# Shaping a nanobody against a bacterial DUF1993 protein

Let's begin with a tyrosine. It sits on a loop of our target, a bacterial DUF1993 domain-containing protein, and all three CDRs of our starting nanobody reach toward it. Every structure and outcome here comes from a structure prediction model, so effects on binding are informed guesses rather than measurements.

The target: MNRDIVAQFIKMLTNLDQCLAKAEAHAAAKKFNVENFFGDRLIVDMLPFSKQVLICCDSARAVVATASLSEPPVLGDDPKTMADLRAHVAKTLTYLQSKLDADFSQYASGHYYPYWAGGKGMDGHTCVHEYGIPNFYFHLTMTYALLRKAGVELGKGDYLGAINLQ

The starting nanobody: QVQLQESGGGLVQAGGSLRLSCAKSGRNVSVLAMGWFRQAPGKEREFVAAIEFDDGNTNYADSVKGRFTILRDKGMNTAYLQMNSLEPEDTAVYYCAAALRSYSGFGILLFWGQGTQVTVSS

Computed backbone of the complex, before any changes:
Amino acid sequence: MNRDIVAQFIKMLTNLDQCLAKAEAHAAAKKFNVENFFGDRLIVDMLPFSKQVLICCDSARAVVATASLSEPPVLGDDPKTMADLRAHVAKTLTYLQSKLDADFSQYASGHYYPYWAGGKGMDGHTCVHEYGIPNFYFHLTMTYALLRKAGVELGKGDYLGAINLQ
Amino acid sequence: QVQLQESGGGLVQAGGSLRLSCAKSGRNVSVLAMGWFRQAPGKEREFVAAIEFDDGNTNYADSVKGRFTILRDKGMNTAYLQMNSLEPEDTAVYYCAAALRSYSGFGILLFWGQGTQVTVSS
């Protein structure tokens, strides 16, 4: 865990915000309620689009807070609209930017107790590398996939963003 | 900006009962889950019980099953630990821990109270 992983989270969430902007433009061009995206699901038993975005953001904040041995920020919002989701992404980006120069050297020996694990815990390495980072990319991909399924004109380039080609 | 306040600790005779409570205050965000841990002098912190606030699912350490009950009040963002048939081995500082409302599956118990002493005399 290092500054480069935080920078990558910032890049990927910046790309997500631009995908959300394209979703807004798509709804306007097709003349439907943009809020139709908010509750959309890949299939009936998967979490809705809004939860995919929120879990993605929370995973980035939780990884960085865990890796810097700090409490994650409590954002105090309750998103109800697509605009609220973009605001939540923006707050997450502000937090991640504030942590680019944090000390990530001491987290591996930490011990963390998920509420769902029946008292079992994870060390800091497991919490960050086995759970948190994969969880971020899973929900980020689900967000992309749901917009693509809904007809937003997205490609892999919207997901990856600019790549430094030489 | 988020505080957990434990109460209800104290001195009790073996076989007696106590009820601990843990109330969340501060930021306007609801609780996702709460749990109780305990630490006796010179021992590692150990899990006691946890409850998920949405569905009421509970987990208990084997050492307290059948004697302790964890309850929640969703509206008050409060958990209770009813401790019955107390034994001297239950003597410890009891810590409340919470996970706040999150839309992710990363629900780590990250917020901790200051602890309340429970002493069980023989």

Numbering runs sequentially along each chain, not by an antibody scheme. Our tyrosine is the target's Tyr115, and the site also takes in a loop around Val74 and helices bearing Asp58 and Tyr131. Each candidate carries one substitution, chosen by a script, and faces the incumbent, the best design so far.

## 1. G105D

The binder's Gly105, in CDR3, hydrogen-bonds through its backbone to the target's Tyr131. With aspartate here, the prediction is a better binder, and it becomes the incumbent.

Asp105 rests against the target's Ile55. Meanwhile, the binder's Tyr103 gains a hydrogen bond to target Arg61, and its Ser104 loses one to Asp58. The benefit may come from the loop resettling as much as from the new side chain.

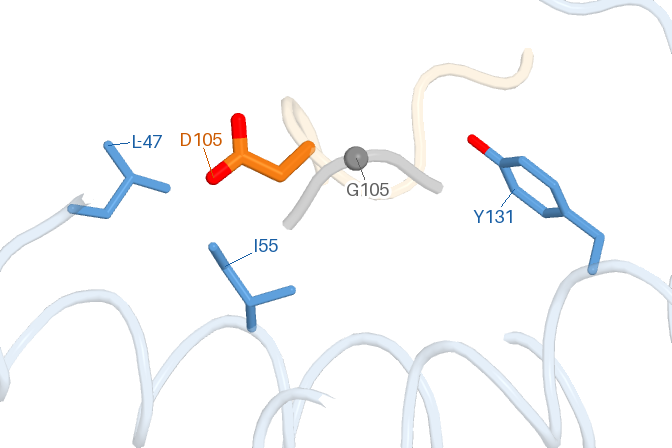
G105D near the target's Leu47, Ile55 and Tyr131, with old in gray, new in orange and target residues in blue. Only one of the repeated predictions is pictured each time, with dashes for its possible hydrogen bonds; a bond that most other predictions lack is treated as absent in the text.

## 2. I108V

The binder's Ile108 nestles among the target's Tyr112, Met122 and Tyr131. With valine, predicted affinity is about level with the incumbent, which stays.

Valine keeps both tyrosines and lets go of Met122, so that extra reach seems dispensable.

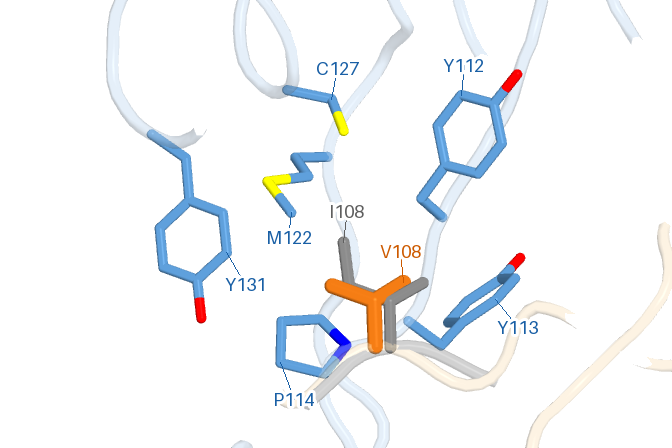
I108V among the target's Tyr112, Met122 and Tyr131.

## 3. Y103R

The binder's Tyr103 lies against the target's Asp58, Arg61, Ala62, Pro72 and Pro73, hydrogen-bonding to Arg61 and the Pro73 backbone. The arginine candidate is predicted to be looser than the incumbent.

Arg103 ends up elsewhere, forming a salt bridge with target Asp77. That apparently doesn't repay the contacts left behind.

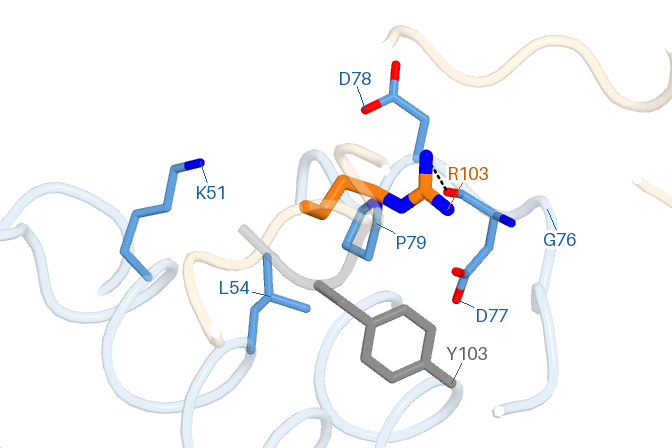
Y103R near the target's Asp77 and Asp78, with the old binder overlaid on the new pose.

## 4. Y103F

Now the binder's Tyr103 keeps its ring but loses the hydroxyl available for bonding around target Arg61 and Pro73. Modelled binding drops sharply.

The model cannot place this candidate reliably. Perhaps the hydroxyl helps settle this particular incumbent, but we have no contacts to check.

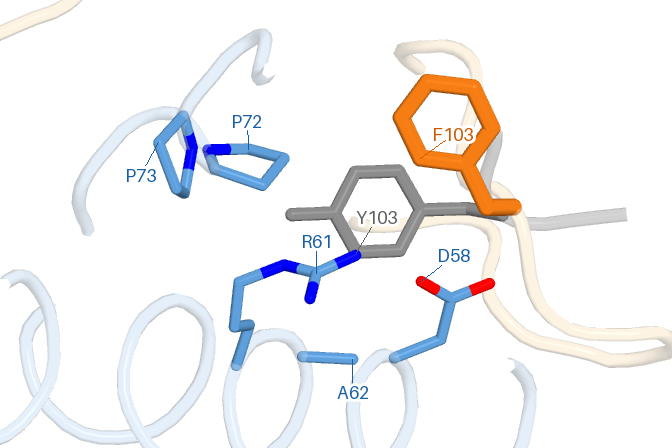
Y103F with the target's Asp58, Arg61, Ala62, Pro72 and Pro73.

## 5. Y103H

Next, histidine replaces the binder's Tyr103 in its seat between target Arg61 and Pro72. This candidate is expected to bind about as strongly as the incumbent, which stays.

His103 finds different partners, touching the target's Leu54 and Pro79 and hydrogen-bonding to Asp77. A polar ring can apparently make up the loss elsewhere.

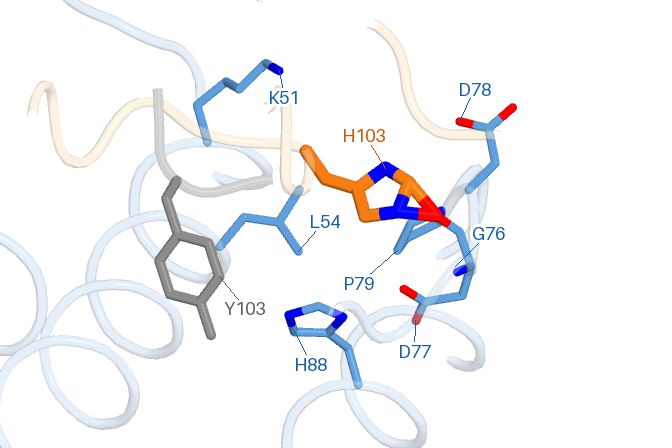
Y103H near the target's Leu54, Asp77 and Pro79, with the old binder overlaid on the new pose.

## 6. L32K

Over in CDR1, the binder's Leu32 leans on the target's Tyr115. Lysine brings no real predicted change, and we keep leucine.

Lys32 still touches the ring, plausibly because its long hydrocarbon stem can stand in for leucine.

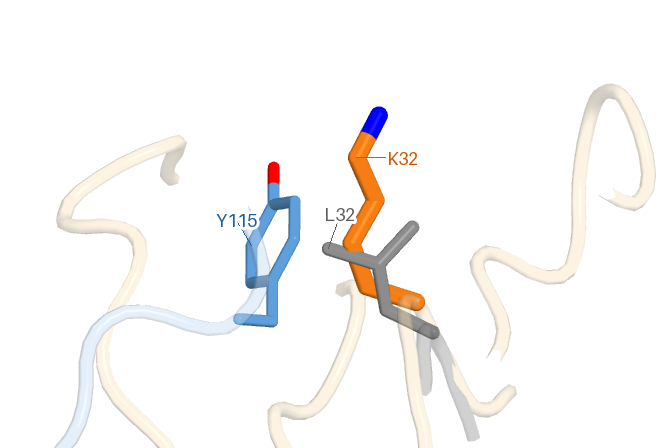
L32K beside the target's Tyr115.

## 7. L109Q

The binder's Leu109, in CDR3, makes a backbone-to-backbone hydrogen bond with target Tyr113 and sets its side chain against Tyr115. With glutamine, the prediction is a much worse binder.

No trustworthy pose emerges. Glutamine has the same backbone, so the likely trouble is a polar amide where the aromatic surface favors something hydrophobic.

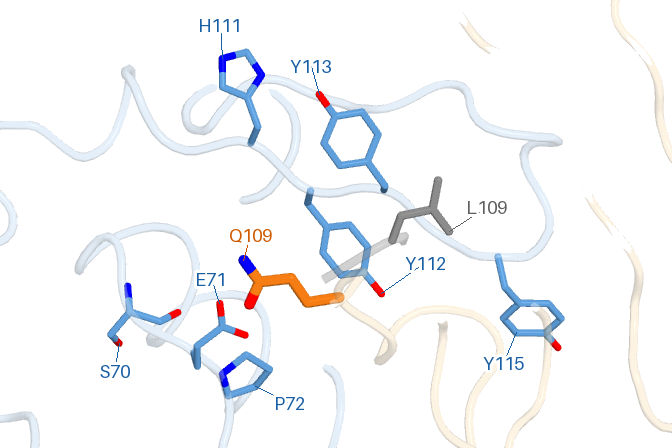
L109Q with target residues including Tyr113 and Tyr115.

## 8. Y103I

We return to the binder's Tyr103, wedged between the target's Asp58 helix and Pro72 loop. With isoleucine, we see a large predicted loss in affinity.

Ile103 only grazes target Arg61, Asp77 and His88. It seems neither to keep tyrosine's contacts nor to find good replacements.

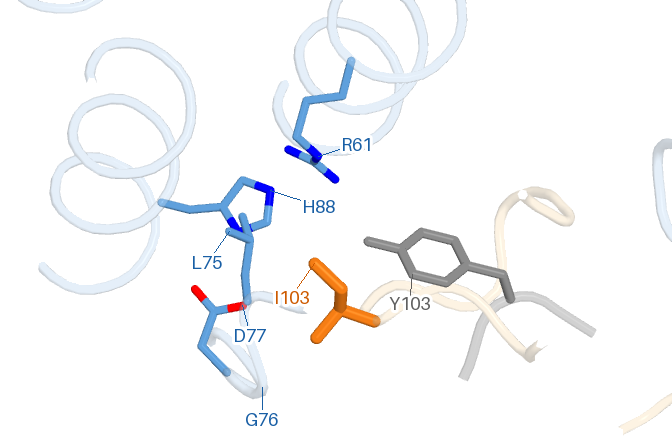
Y103I near the target's Arg61, Asp77 and His88, with the old binder overlaid on the new pose.

## 9. G107V

The binder's Gly107 pairs its backbone with that of target Tyr115. The valine candidate is predicted to be far looser than the incumbent.

Its placement is too uncertain to interpret. Glycine permits close approach and unusual backbone angles, and a branched side chain could spoil either.

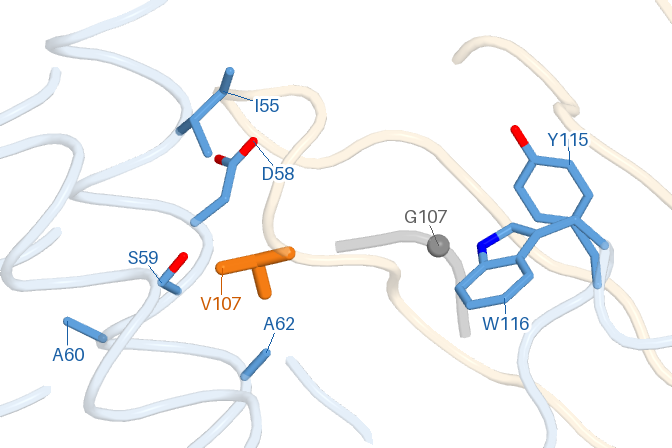
G107V overlaid on the earlier design's pose, near the target's Asp58, Ser59, Tyr115 and Trp116.

## 10. L109F

Back at the binder's Leu109, bonded to target Tyr113 and touching Tyr115, we try phenylalanine. Modelled binding rises, and this candidate takes over as incumbent.

Phe109 keeps the backbone bond and now lies against both tyrosines. A broader hydrophobic face probably suits them, which also fits the glutamine result.

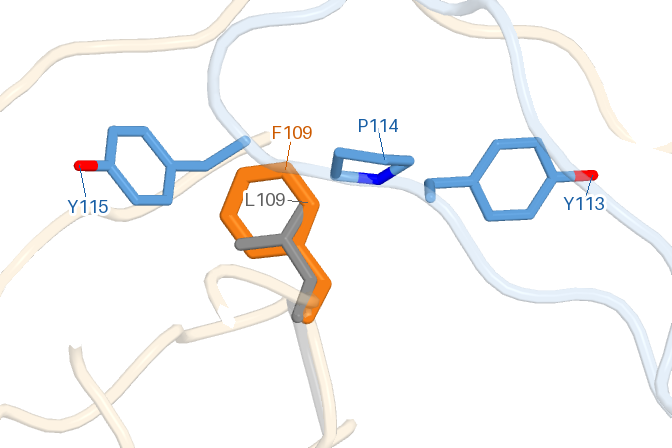
L109F with the target's Tyr113, Pro114 and Tyr115.

## 11. Y103F

With Phe109 in place, we repeat this substitution at the binder's Tyr103, which still hydrogen-bonds to target Arg61 and Pro73. The candidate is expected to bind about as strongly as the incumbent, which stays.

Both bonds go, but the ring remains against the target's Asp58, Ala62 and Pro72. This same substitution was very costly before, so Phe109 may steady the complex enough to make the hydroxyl optional.

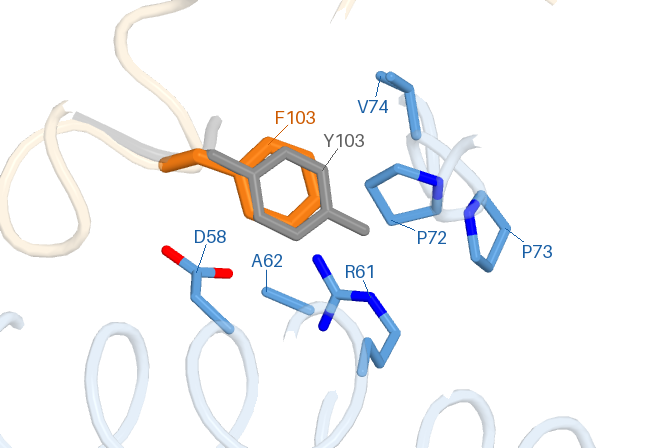
Y103F with the target's Asp58, Arg61, Ala62 and Pro72.

## 12. Y103S

Serine removes the binder's Tyr103 ring altogether from beside target Arg61 and Ala62. The prediction is essentially no change, and tyrosine stays.

Ser103 merely brushes the target's Asp58 and Pro72, but the binder's Ser104 regains its hydrogen bond to Asp58 and its Leu110 meets Tyr112. Those neighbors may compensate.

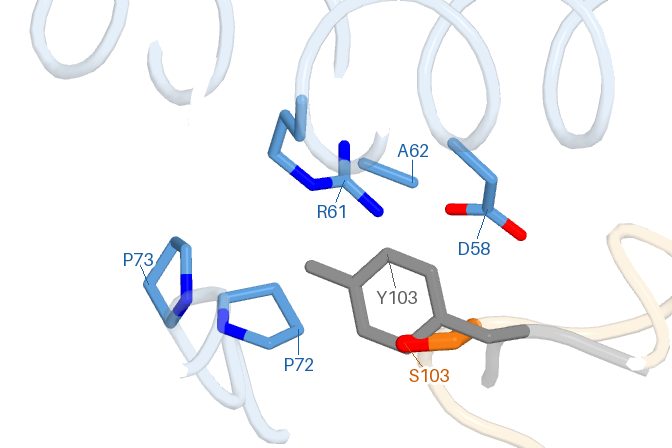
Y103S with the target's Asp58, Arg61 and Pro72.

## 13. L100F

The binder's Leu100, in CDR3, makes only glancing contact with target Val74. Phenylalanine gives a worse predicted binder.

Phe100 finds no lasting partner on the target. The ring may fit poorly within the binder's own loop, though the contacts don't establish that.

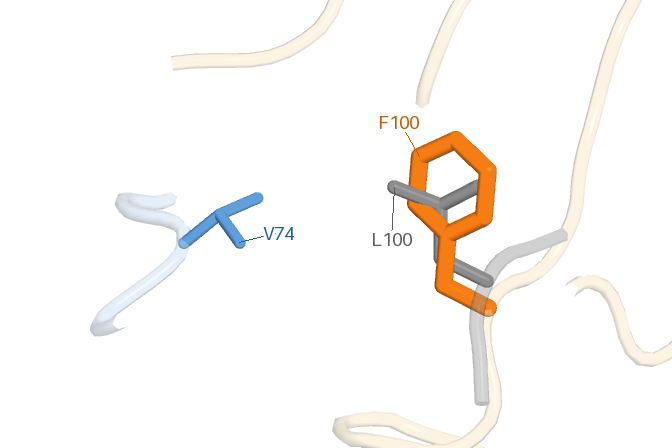
L100F near the target's Val74.

## 14. L100Y

Tyrosine now replaces the binder's Leu100, at the fringe of target Val74. Predicted affinity falls below the incumbent's.

Tyr100 does reach Val74, but the binder's Arg27 loses its hold on Val74 and Leu75. Taking both candidates together, an aromatic ring seems awkward here.

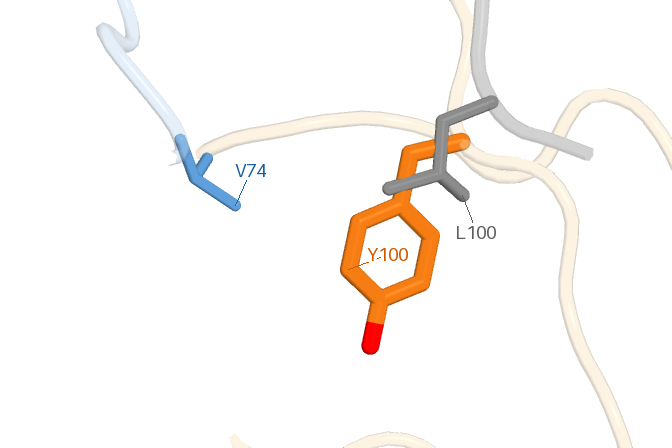
L100Y near the target's Val74.

## 15. F111N

The binder's Phe111, in CDR3, covers the target's Glu71, Pro72 and Val74. The asparagine candidate is predicted to be looser than the incumbent.

Asn111 only skims Glu71, and the binder's Tyr103 loses several contacts too. A small polar group probably cannot replace a ring over proline and valine.

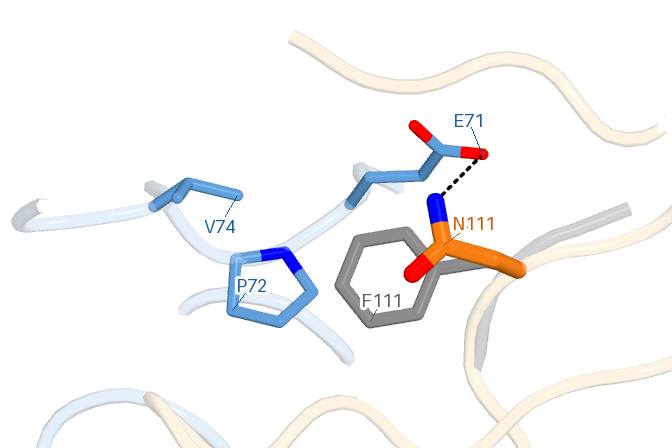
F111N with the target's Glu71, Pro72 and Val74.

## 16. S102E

The binder's Ser102, in CDR3, lightly touches the target's Asp58, Arg61 and Val74. With glutamate, modelled binding rises, and we carry it forward.

Glu102 forms a salt bridge with target Arg61, lies along Val74 and Leu75, and hydrogen-bonds to the backbone of Leu75 and Gly76. These gains apparently outweigh having the like-charged Asp58 close by.

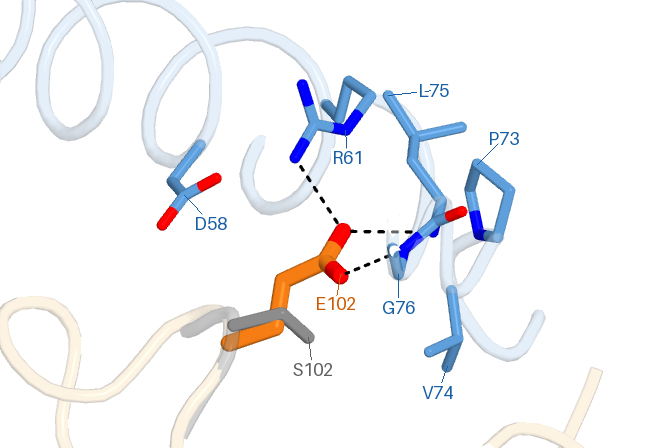
S102E with the target's Asp58, Arg61, Val74, Leu75 and Gly76.

## 17. F111E

Glutamate now replaces the binder's Phe111 over target Glu71, Pro72 and Val74. This candidate is expected to bind far less strongly than the incumbent.

The ring's contacts vanish, and Glu111 sits near the target's negative Glu71. Repulsion on top of lost packing may explain a steeper fall than with asparagine, although the incumbents differ.

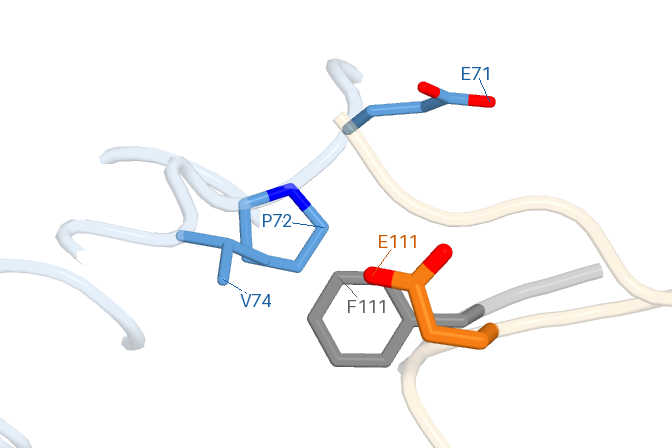
F111E with the target's Glu71, Pro72 and Val74.

## What this target wants

Our best design is G105D+L109F+S102E. It is predicted to bind far better than the starting nanobody, and its interface is modelled with confidence.

Its sequence: QVQLQESGGGLVQAGGSLRLSCAKSGRNVSVLAMGWFRQAPGKEREFVAAIEFDDGNTNYADSVKGRFTILRDKGMNTAYLQMNSLEPEDTAVYYCAAALREYSDFGIFLFWGQGTQVTVSS

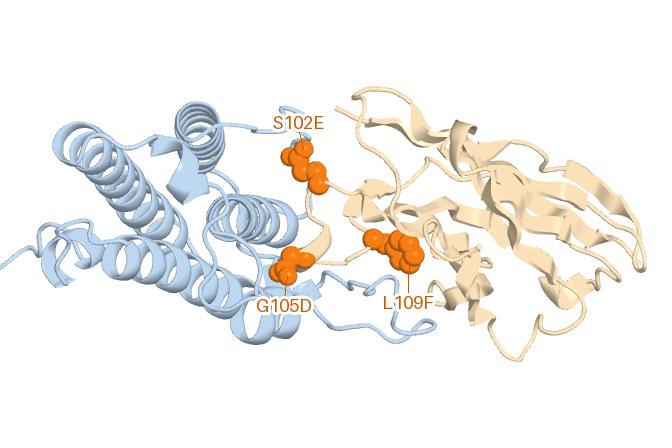
The final complex, with the target in pale blue, the binder in pale orange and the changed side chains as orange spheres.

The predictions favor a CDR3 that pairs backbones with the target's Tyr113 and Tyr115, using glycine at binder position 107 and phenylalanine at 109. They favor another phenylalanine at 111, covering target Pro72 and Val74, a glutamate at 102 reaching Arg61, and an aspartate at 105 beside Ile55. The binder's Phe106 also lies against target Ala62 and Tyr131, but goes untested.

Binder positions 32 and 108 tolerate lysine and valine, respectively. Position 103 depends on context: it accepts phenylalanine or serine once Phe109 is present, but tyrosine is never beaten.

The predictions discourage branching at binder position 107, aromatic rings at 100, arginine or isoleucine at 103, and polar side chains at 109 or 111, especially an acid facing the target's Glu71.